The surface this binder covered was a long, mostly helical stretch of a hemerythrin domain-containing protein from Bacillaceae, with hydrophobic patches toward both ends and polar residues between them. The binder was a 70-residue, two-helix minibinder. All structures and outcomes here were computed, and none came from an assay.

Target: MLFQKCLVDGDKQKALQVIEVAIEHWESRTLKHAEAEEDGLYKDMIEANPDMVTTVIQLTRDHDLMRRIVDNLKNLLQIDEPNQRMISLLDSLVIIDQIQNDDEMNKLLVDREK

Starting binder: PSARELARRLIESRMEKVILLSGFLLHPFDMIEEGNPGNSAVRAEARRQKRIIRARFAREMAELQRLLAQ

Computed backbone of the complex, before any changes:
Amino acid sequence: MLFQKCLVDGDKQKALQVIEVAIEHWESRTLKHAEAEEDGLYKDMIEANPDMVTTVIQLTRDHDLMRRIVDNLKNLLQIDEPNQRMISLLDSLVIIDQIQNDDEMNKLLVDREK
Amino acid sequence: PSARELARRLIESRMEKVILLSGFLLHPFDMIEEGNPGNSAVRAEARRQKRIIRARFAREMAELQRLLAQ
């Protein structure tokens, strides 16, 4: 949806640049942050409350889906012009982030007073 | 670490993800503006989209700041 506006007007070279920068940003910043959550915060949360193990596994799986989507995007850019499938994959990253926010706030952010 | 400390770290981690997501969504429109000098319609649309994105994430950040203050 959001990235579809970048494909408007058939400027394939600019669309390519936008998609490449978006992929780099997600991989180099967002996935790096996800690794830090997996290696630190999530481990500490499980140690403090083993009941969180299932949710942490689910959040880590969501990070793996993001990694797979980024890899798919990279492969597609090597063989195709910018297209709607690439836009759908980029939008999927945003949707996964929204789902993770709901899970973090509703399932991990529990009684802070205990 | 205490439950309160872990909750604080979770909220701060989410705040960082909001910052990262906003950059991810804003940057394409920055590139569109820079790449279209003299195209006022394209530039105006890119600025409009950036305003929508900034307003959304300002609301999300404000909510997280309220949670952090609790």

Each trial edited the working design, meaning the best binder up to that point.

## Trial 1: L20S, F24L

The binder with L20S and F24L was predicted to underperform the starting design badly. Binder L20 had rested against target H25, R29 and H33, whereas serine made only a backbone hydrogen bond to H25. Leucine at 24 kept target A22, H25 and W26 but lost F3, L90 and V94. Thinner packing may have hurt in this background, though neither edit was isolated. Both were dropped.

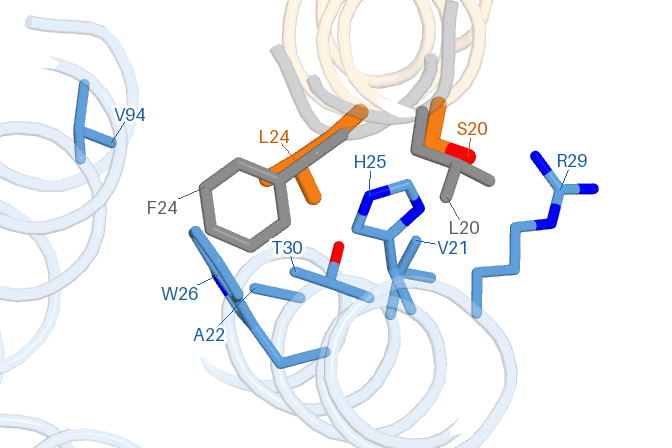
F24L and L20S near target H25, W26 and R29, with old side chains gray, new ones orange and target residues blue. Each close-up shows one of several predicted models, with close polar atoms joined by dashes; a bond that most other predictions lack is treated as absent in the text.

## Trial 2: R9I, F24W, P28R

After R9I, F24W and P28R, predicted affinity fell, and the edits were discarded. Isoleucine at 9 still touched target L41 but lost the salt bridge to D44. Tryptophan gained target V21 while losing F3, L90 and V94, and arginine at 28 traded target V18 for a salt bridge with D91. Apparently the new contacts did not cover the losses.

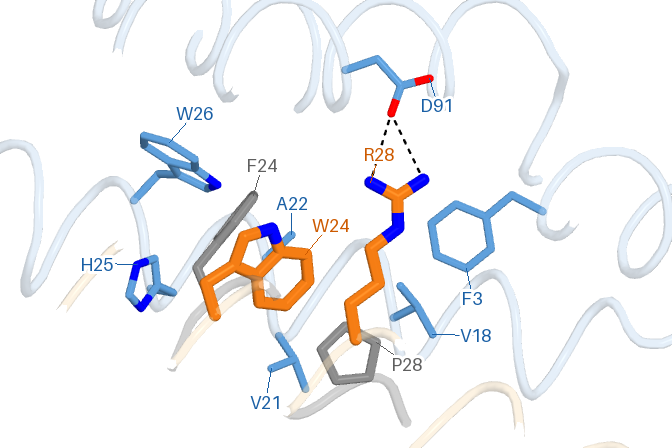
F24W and P28R among target F3, V21, W26 and D91.

## Trial 3: L20S, P28L, A41S

Introducing L20S, P28L and A41S raised predicted affinity, and all three entered the working design. Leucine at 28 added target V21 to proline's contacts with F3 and V18. Serine at 41 hydrogen-bonded to target K5, where alanine had no steady partner, while serine at 20 only grazed target H25 and R29. Replacing a helical proline with a hydrophobic helix former plausibly helped, but the credit belongs to the set.

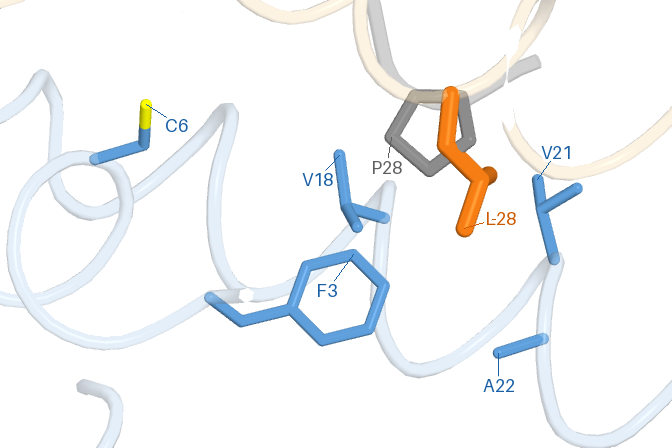
P28L beside target F3, V18 and V21.

## Trial 4: K17T

The binder with K17T was predicted to roughly match the working design, so lysine stayed. Threonine hydrogen-bonded to target H33, which lysine had leaned on, and gave up salt bridges to E37 and E104. Charged pairs pay a price for shedding water, so these may have contributed little overall.

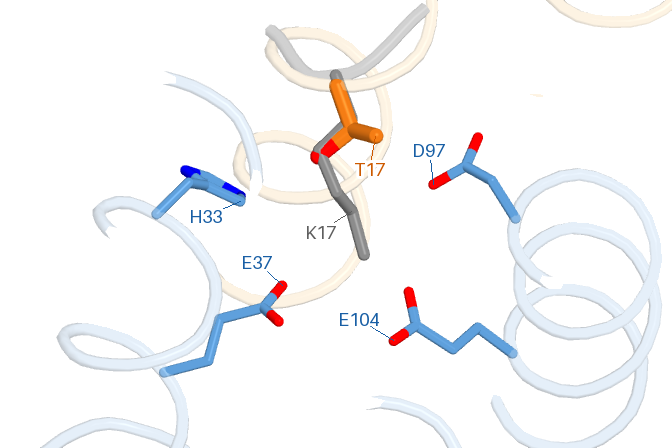
K17T with target H33, E37 and E104.

## Trial 5: R14G

With R14G, computed affinity improved, and the edit was kept. Arginine had contacted target N101 and M105 and paired with E104, while glycine only brushed N101. However, binder K17 gained target Q100 and N101, and binder L21 reached target Q98. Removing a long, charged side chain may have let its neighbors settle better.

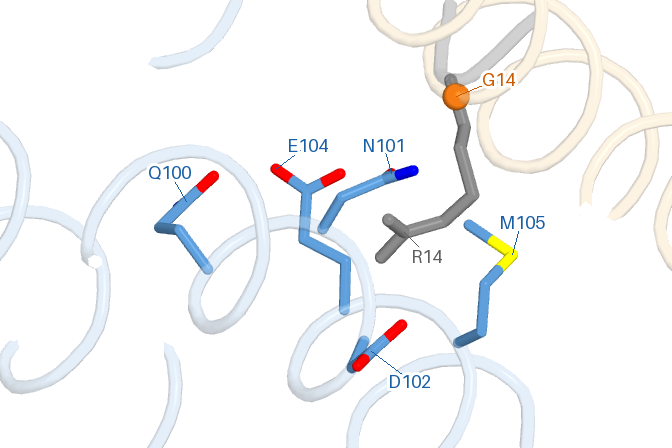
R14G facing target N101, E104 and M105.

## Trial 6: A3Y, I11D

Introducing A3Y and I11D sharply lowered predicted affinity, and neither was kept. Binder A3 had touched target R112 and K114, and binder I11 had touched target L109. Neither replacement held a lasting contact. The binder shifted, and its L10 lost target L41, M45 and M105. Either a charge beside this hydrophobic patch or extra bulk at 3 could have been responsible.

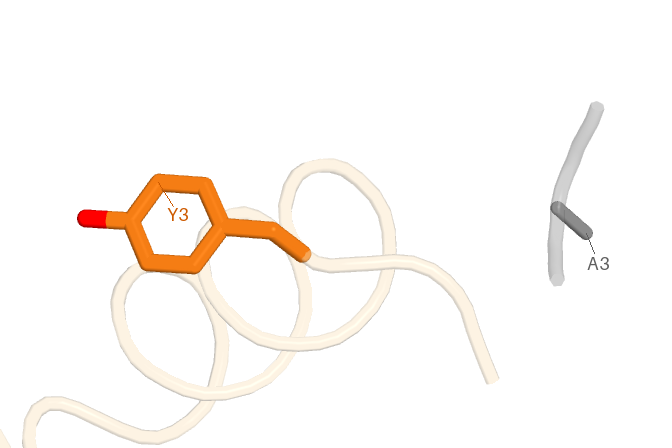
A3Y, with the earlier binder overlaid on the variant's pose.

## Trial 7: L25T

The L25T binder came out about level with the working design in predicted binding, and leucine stayed. Threonine kept target V94 but no longer reached L2 or F3. Binder L21 picked up target W26 and V94, perhaps compensating.

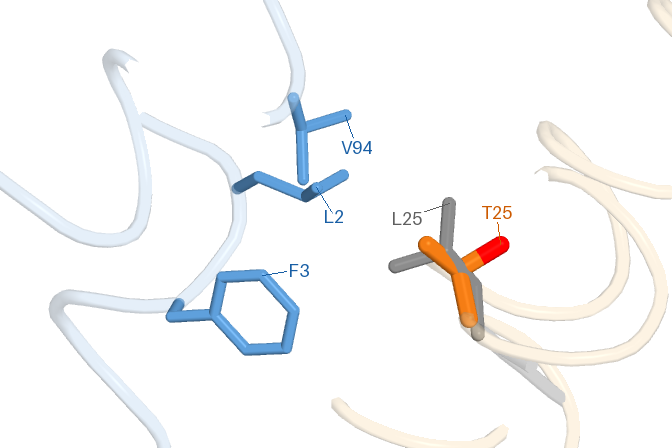
L25T near target L2, F3 and V94.

## Trial 8: F24L, I52K

After F24L and I52K, predicted affinity improved, and both were carried forward. Leucine kept target A22, H25 and W26 and released V21. Binder S20 gained a hydrogen bond to target H25, and binder L21 regained target W26. Position 52 had no steady target contact before or after.

A smaller residue at 24 may have eased local packing, though I52K could have acted indirectly. The working design now contained both edits from trial 1, so their effect apparently depended on the surrounding sequence.

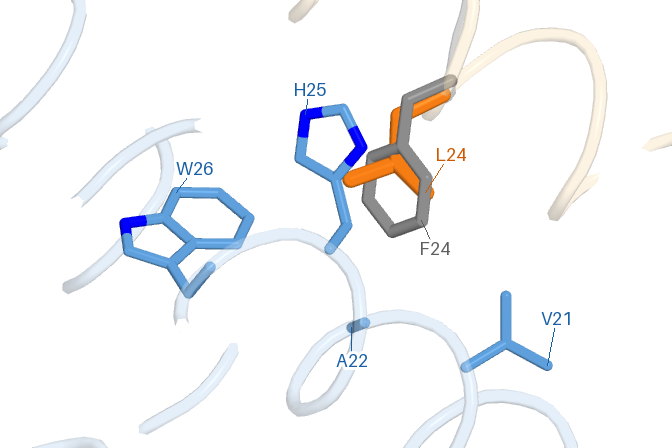
F24L against target A22, H25 and W26.

## Trial 9: F29N

Introducing F29N greatly lowered predicted affinity, and it was rejected. Phenylalanine had covered target L2, F3 and C6, while the asparagine variant could not be placed reliably on the target. A small polar amide was probably a poor substitute on so hydrophobic a patch.

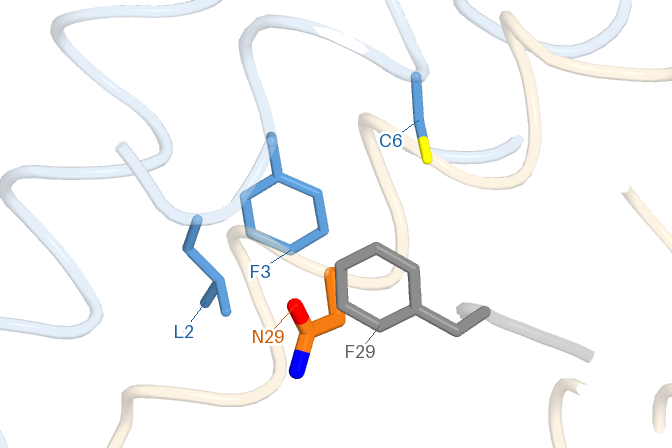
F29N overlaid on the earlier design's pose, beside target L2, F3 and C6.

## Trial 10: A7R

The binder with A7R was computed to bind about as well as the working design, which stayed unchanged. Arginine lay against target L109 instead of alanine's partner, R112. Binder L67 and Q70 also lost their hydrogen bonds to target R112, suggesting that these were dispensable.

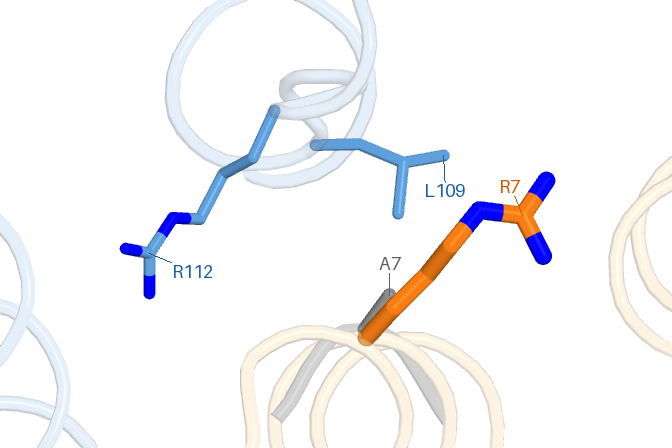
A7R near target L109 and R112.

## Trial 11: A7V

After A7V, predicted affinity was essentially unchanged, and alanine remained. Valine kept target R112 and added L109, while binder A3 lost target R112. Position 7 therefore seemed tolerant of both size and charge.

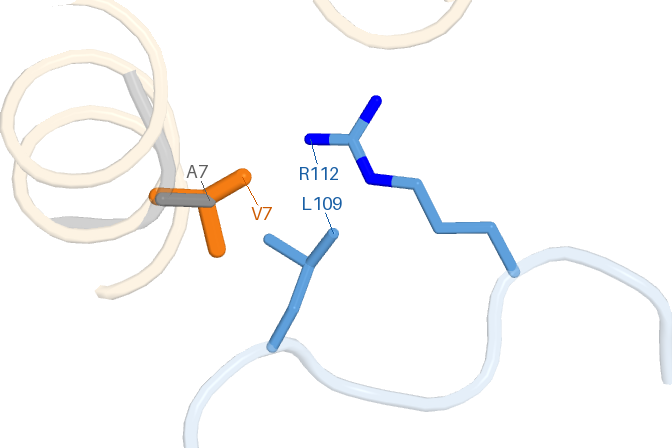
A7V beside target L109 and R112.

## Trial 12: G14N

Introducing G14N left modelled affinity about the same, so glycine stayed. Where glycine had scarcely reached the target, asparagine hydrogen-bonded to target E104 and the N101 backbone and touched M105. The gain in trial 5 thus probably came from removing arginine rather than from anything unique to glycine.

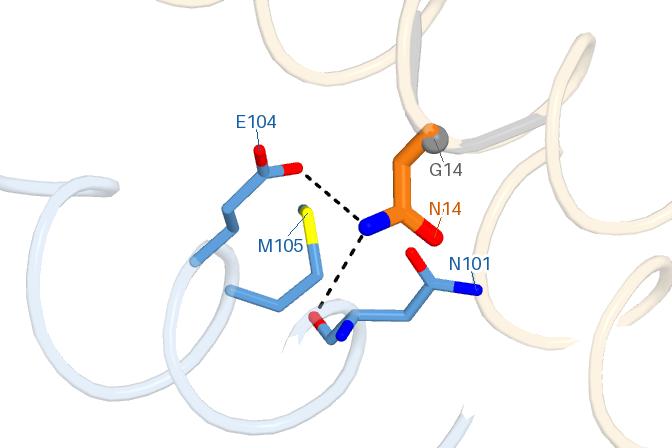
G14N with target N101, E104 and M105.

## Trial 13: E16T, K17Q, N36S

The binder with E16T, K17Q and N36S roughly matched the working design in predicted affinity and was not adopted. Threonine preserved the contact with target H33. Glutamine lost lysine's salt bridges but hydrogen-bonded to target D97 and Q100, while serine let go of target G10 and D11. Again, a neutral polar residue seemed adequate at 17.

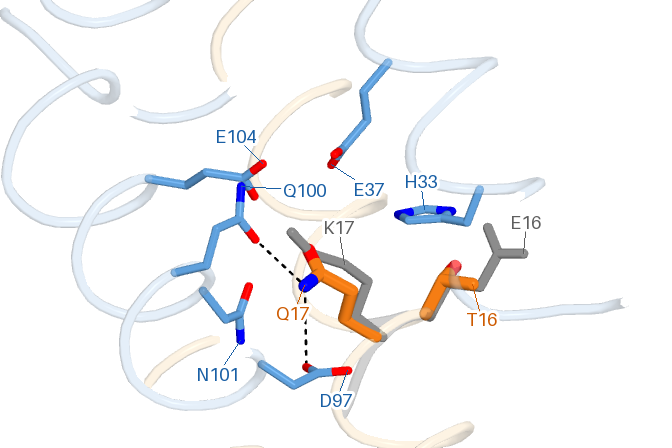
K17Q and E16T among target H33, E37, D97 and Q100.

## Trial 14: E16D, N36D

With E16D and N36D, computed affinity hardly moved, and neither was kept. The shorter side chain at 16 only skimmed target H33. In the binder's loop, aspartate at 36 retained the hydrogen bond to the target's D11 backbone but lost G10. Both positions appeared forgiving.

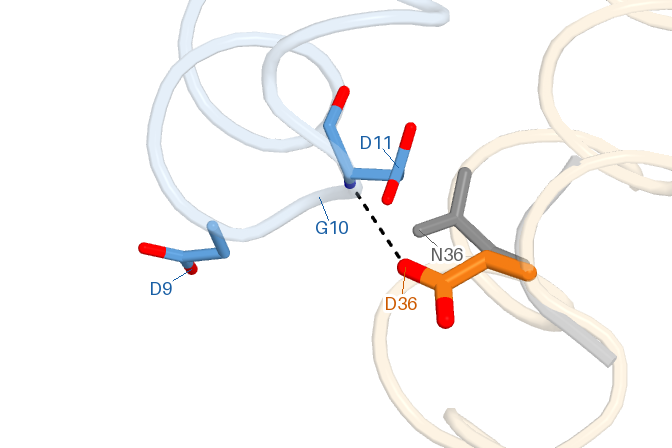
N36D beside target D9, G10 and D11.

## Trial 15: E16S, L24Y, H27M

Introducing E16S, L24Y and H27M lowered predicted affinity, and the set was dropped. Tyrosine kept target H25 but lost A22 and W26, and binder S20 lost its hydrogen bond. Serine at 16 drew back from target H33, while methionine, like histidine before it, hardly met target V21. A poor fit of the larger, more polar ring at 24 is a plausible cause, though it was not isolated.

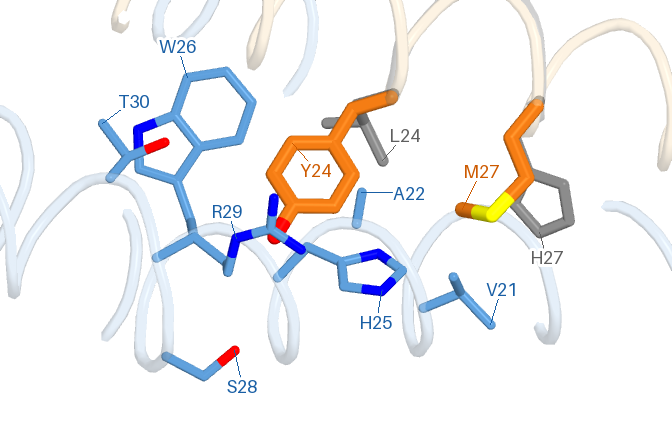
L24Y and H27M near target V21, A22, H25 and W26.

## Trial 16: L10Y, S20P

The binder with L10Y and S20P was predicted to fall far short of the working design and was discarded. No trustworthy bound arrangement emerged. Binder L10 had nestled among target L41, M45, E104, M105, L108 and L109, and binder S20 had hydrogen-bonded to target H25. Tyrosine may have overfilled the pocket, proline may have distorted the helix, or both.

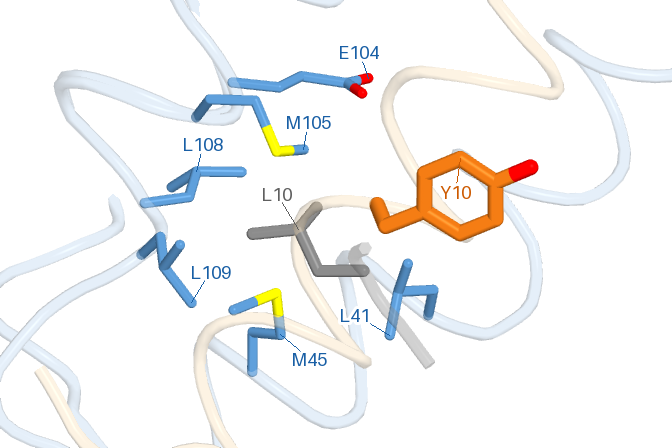
L10Y overlaid on the earlier design's pose, among target L41, M45, M105 and L108.

## Trial 17: L21I

After L21I, expected affinity was about the same, and leucine stayed. Isoleucine held target W26 but lost D97 and Q98, suggesting that packing against those polar residues added little.

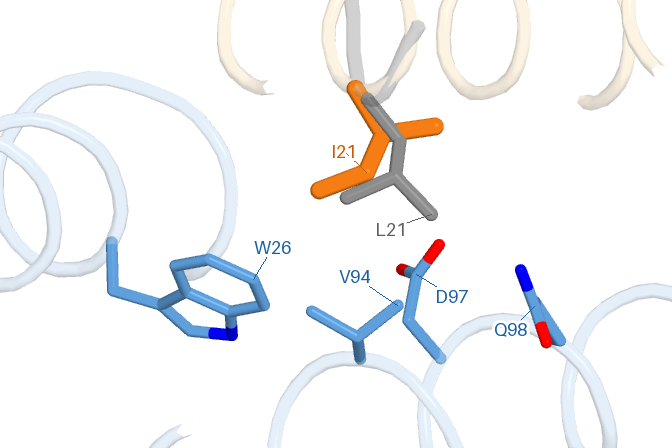
L21I with target W26, D97 and Q98.

## Trial 18: L64A

Introducing L64A roughly preserved predicted affinity, and the working design stood. On the binder's second helix, alanine kept only a trace of leucine's contact with target M105. That contact was probably secondary.

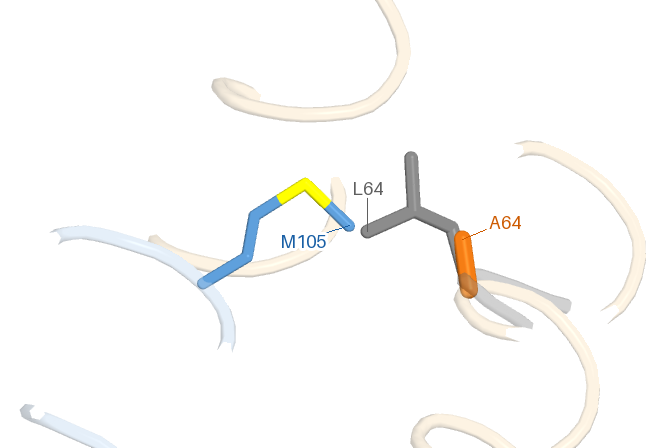
L64A beside target M105.

## Trial 19: S13N, N36F, A46W

The binder with S13N, N36F and A46W was predicted to bind far more weakly than the working design and was rejected. Asparagine kept serine's hydrogen bonds to target H33 and E37 and added contacts with E104 and L41, while binder L10 lost target L41. Phenylalanine exchanged the bond to target D11 for packing against D9, and tryptophan met target K5 where alanine had grazed C6. Crowding near binder L10 is possible, but the contacts do not clearly explain so large a drop.

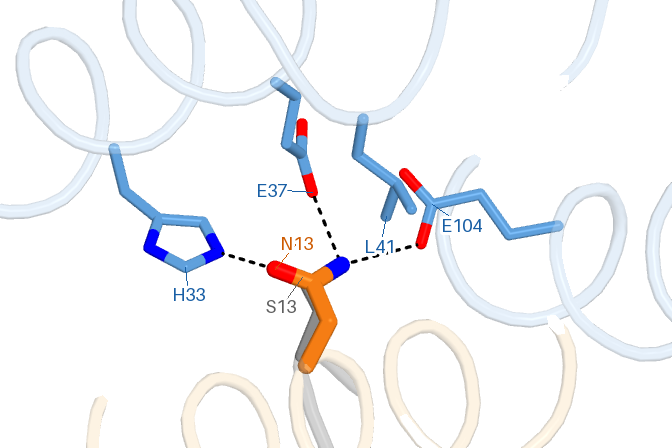
S13N among target H33, E37, L41 and E104.

## The best design and what the predictions favor

The best design came from trial 8. It carried R14G, L20S, F24L, P28L, A41S and I52K, had a confidently modelled interface, and was predicted to bind far better than the start.

Final binder: PSARELARRLIESGMEKVISLSGLLLHLFDMIEEGNPGNSSVRAEARRQKRKIRARFAREMAELQRLLAQ

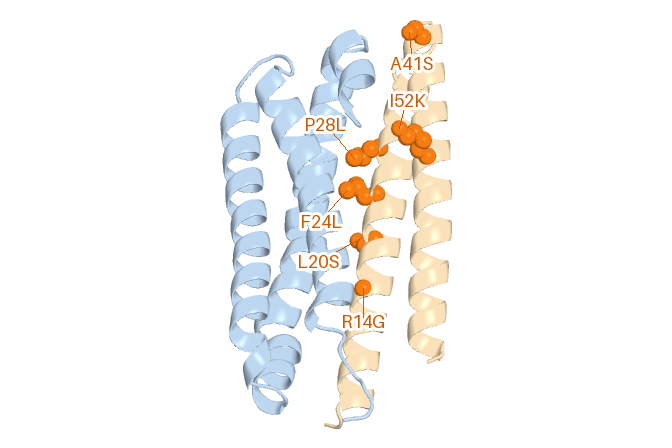
The final complex, with the target pale blue, the binder pale orange and side chains that differ from the start as orange spheres.

The predictions favor a long first helix with hydrophobic anchors toward both ends. Binder F29, over target L2, F3 and C6, had the clearest support from a single edit. Combined edits and contacts also pointed to leucine at binder positions 10, 24 and 28 and a hydrophobic residue at 11. Between the anchors, the favored binder had serines at 13 and 20, a small neutral residue at 14 and a polar one at 17, where charge was optional. Positions 7, 16, 21, 25 and 64 tolerated some change, as did 36 with small polar residues.

The predictions argue against arginine at 14 and a small polar residue at 29. Less certainly, because these edits came in groups, they also disfavor tyrosine or tryptophan at 24, extra bulk at 3, 10 or 13, a negative charge at 11, and proline within the binding helix.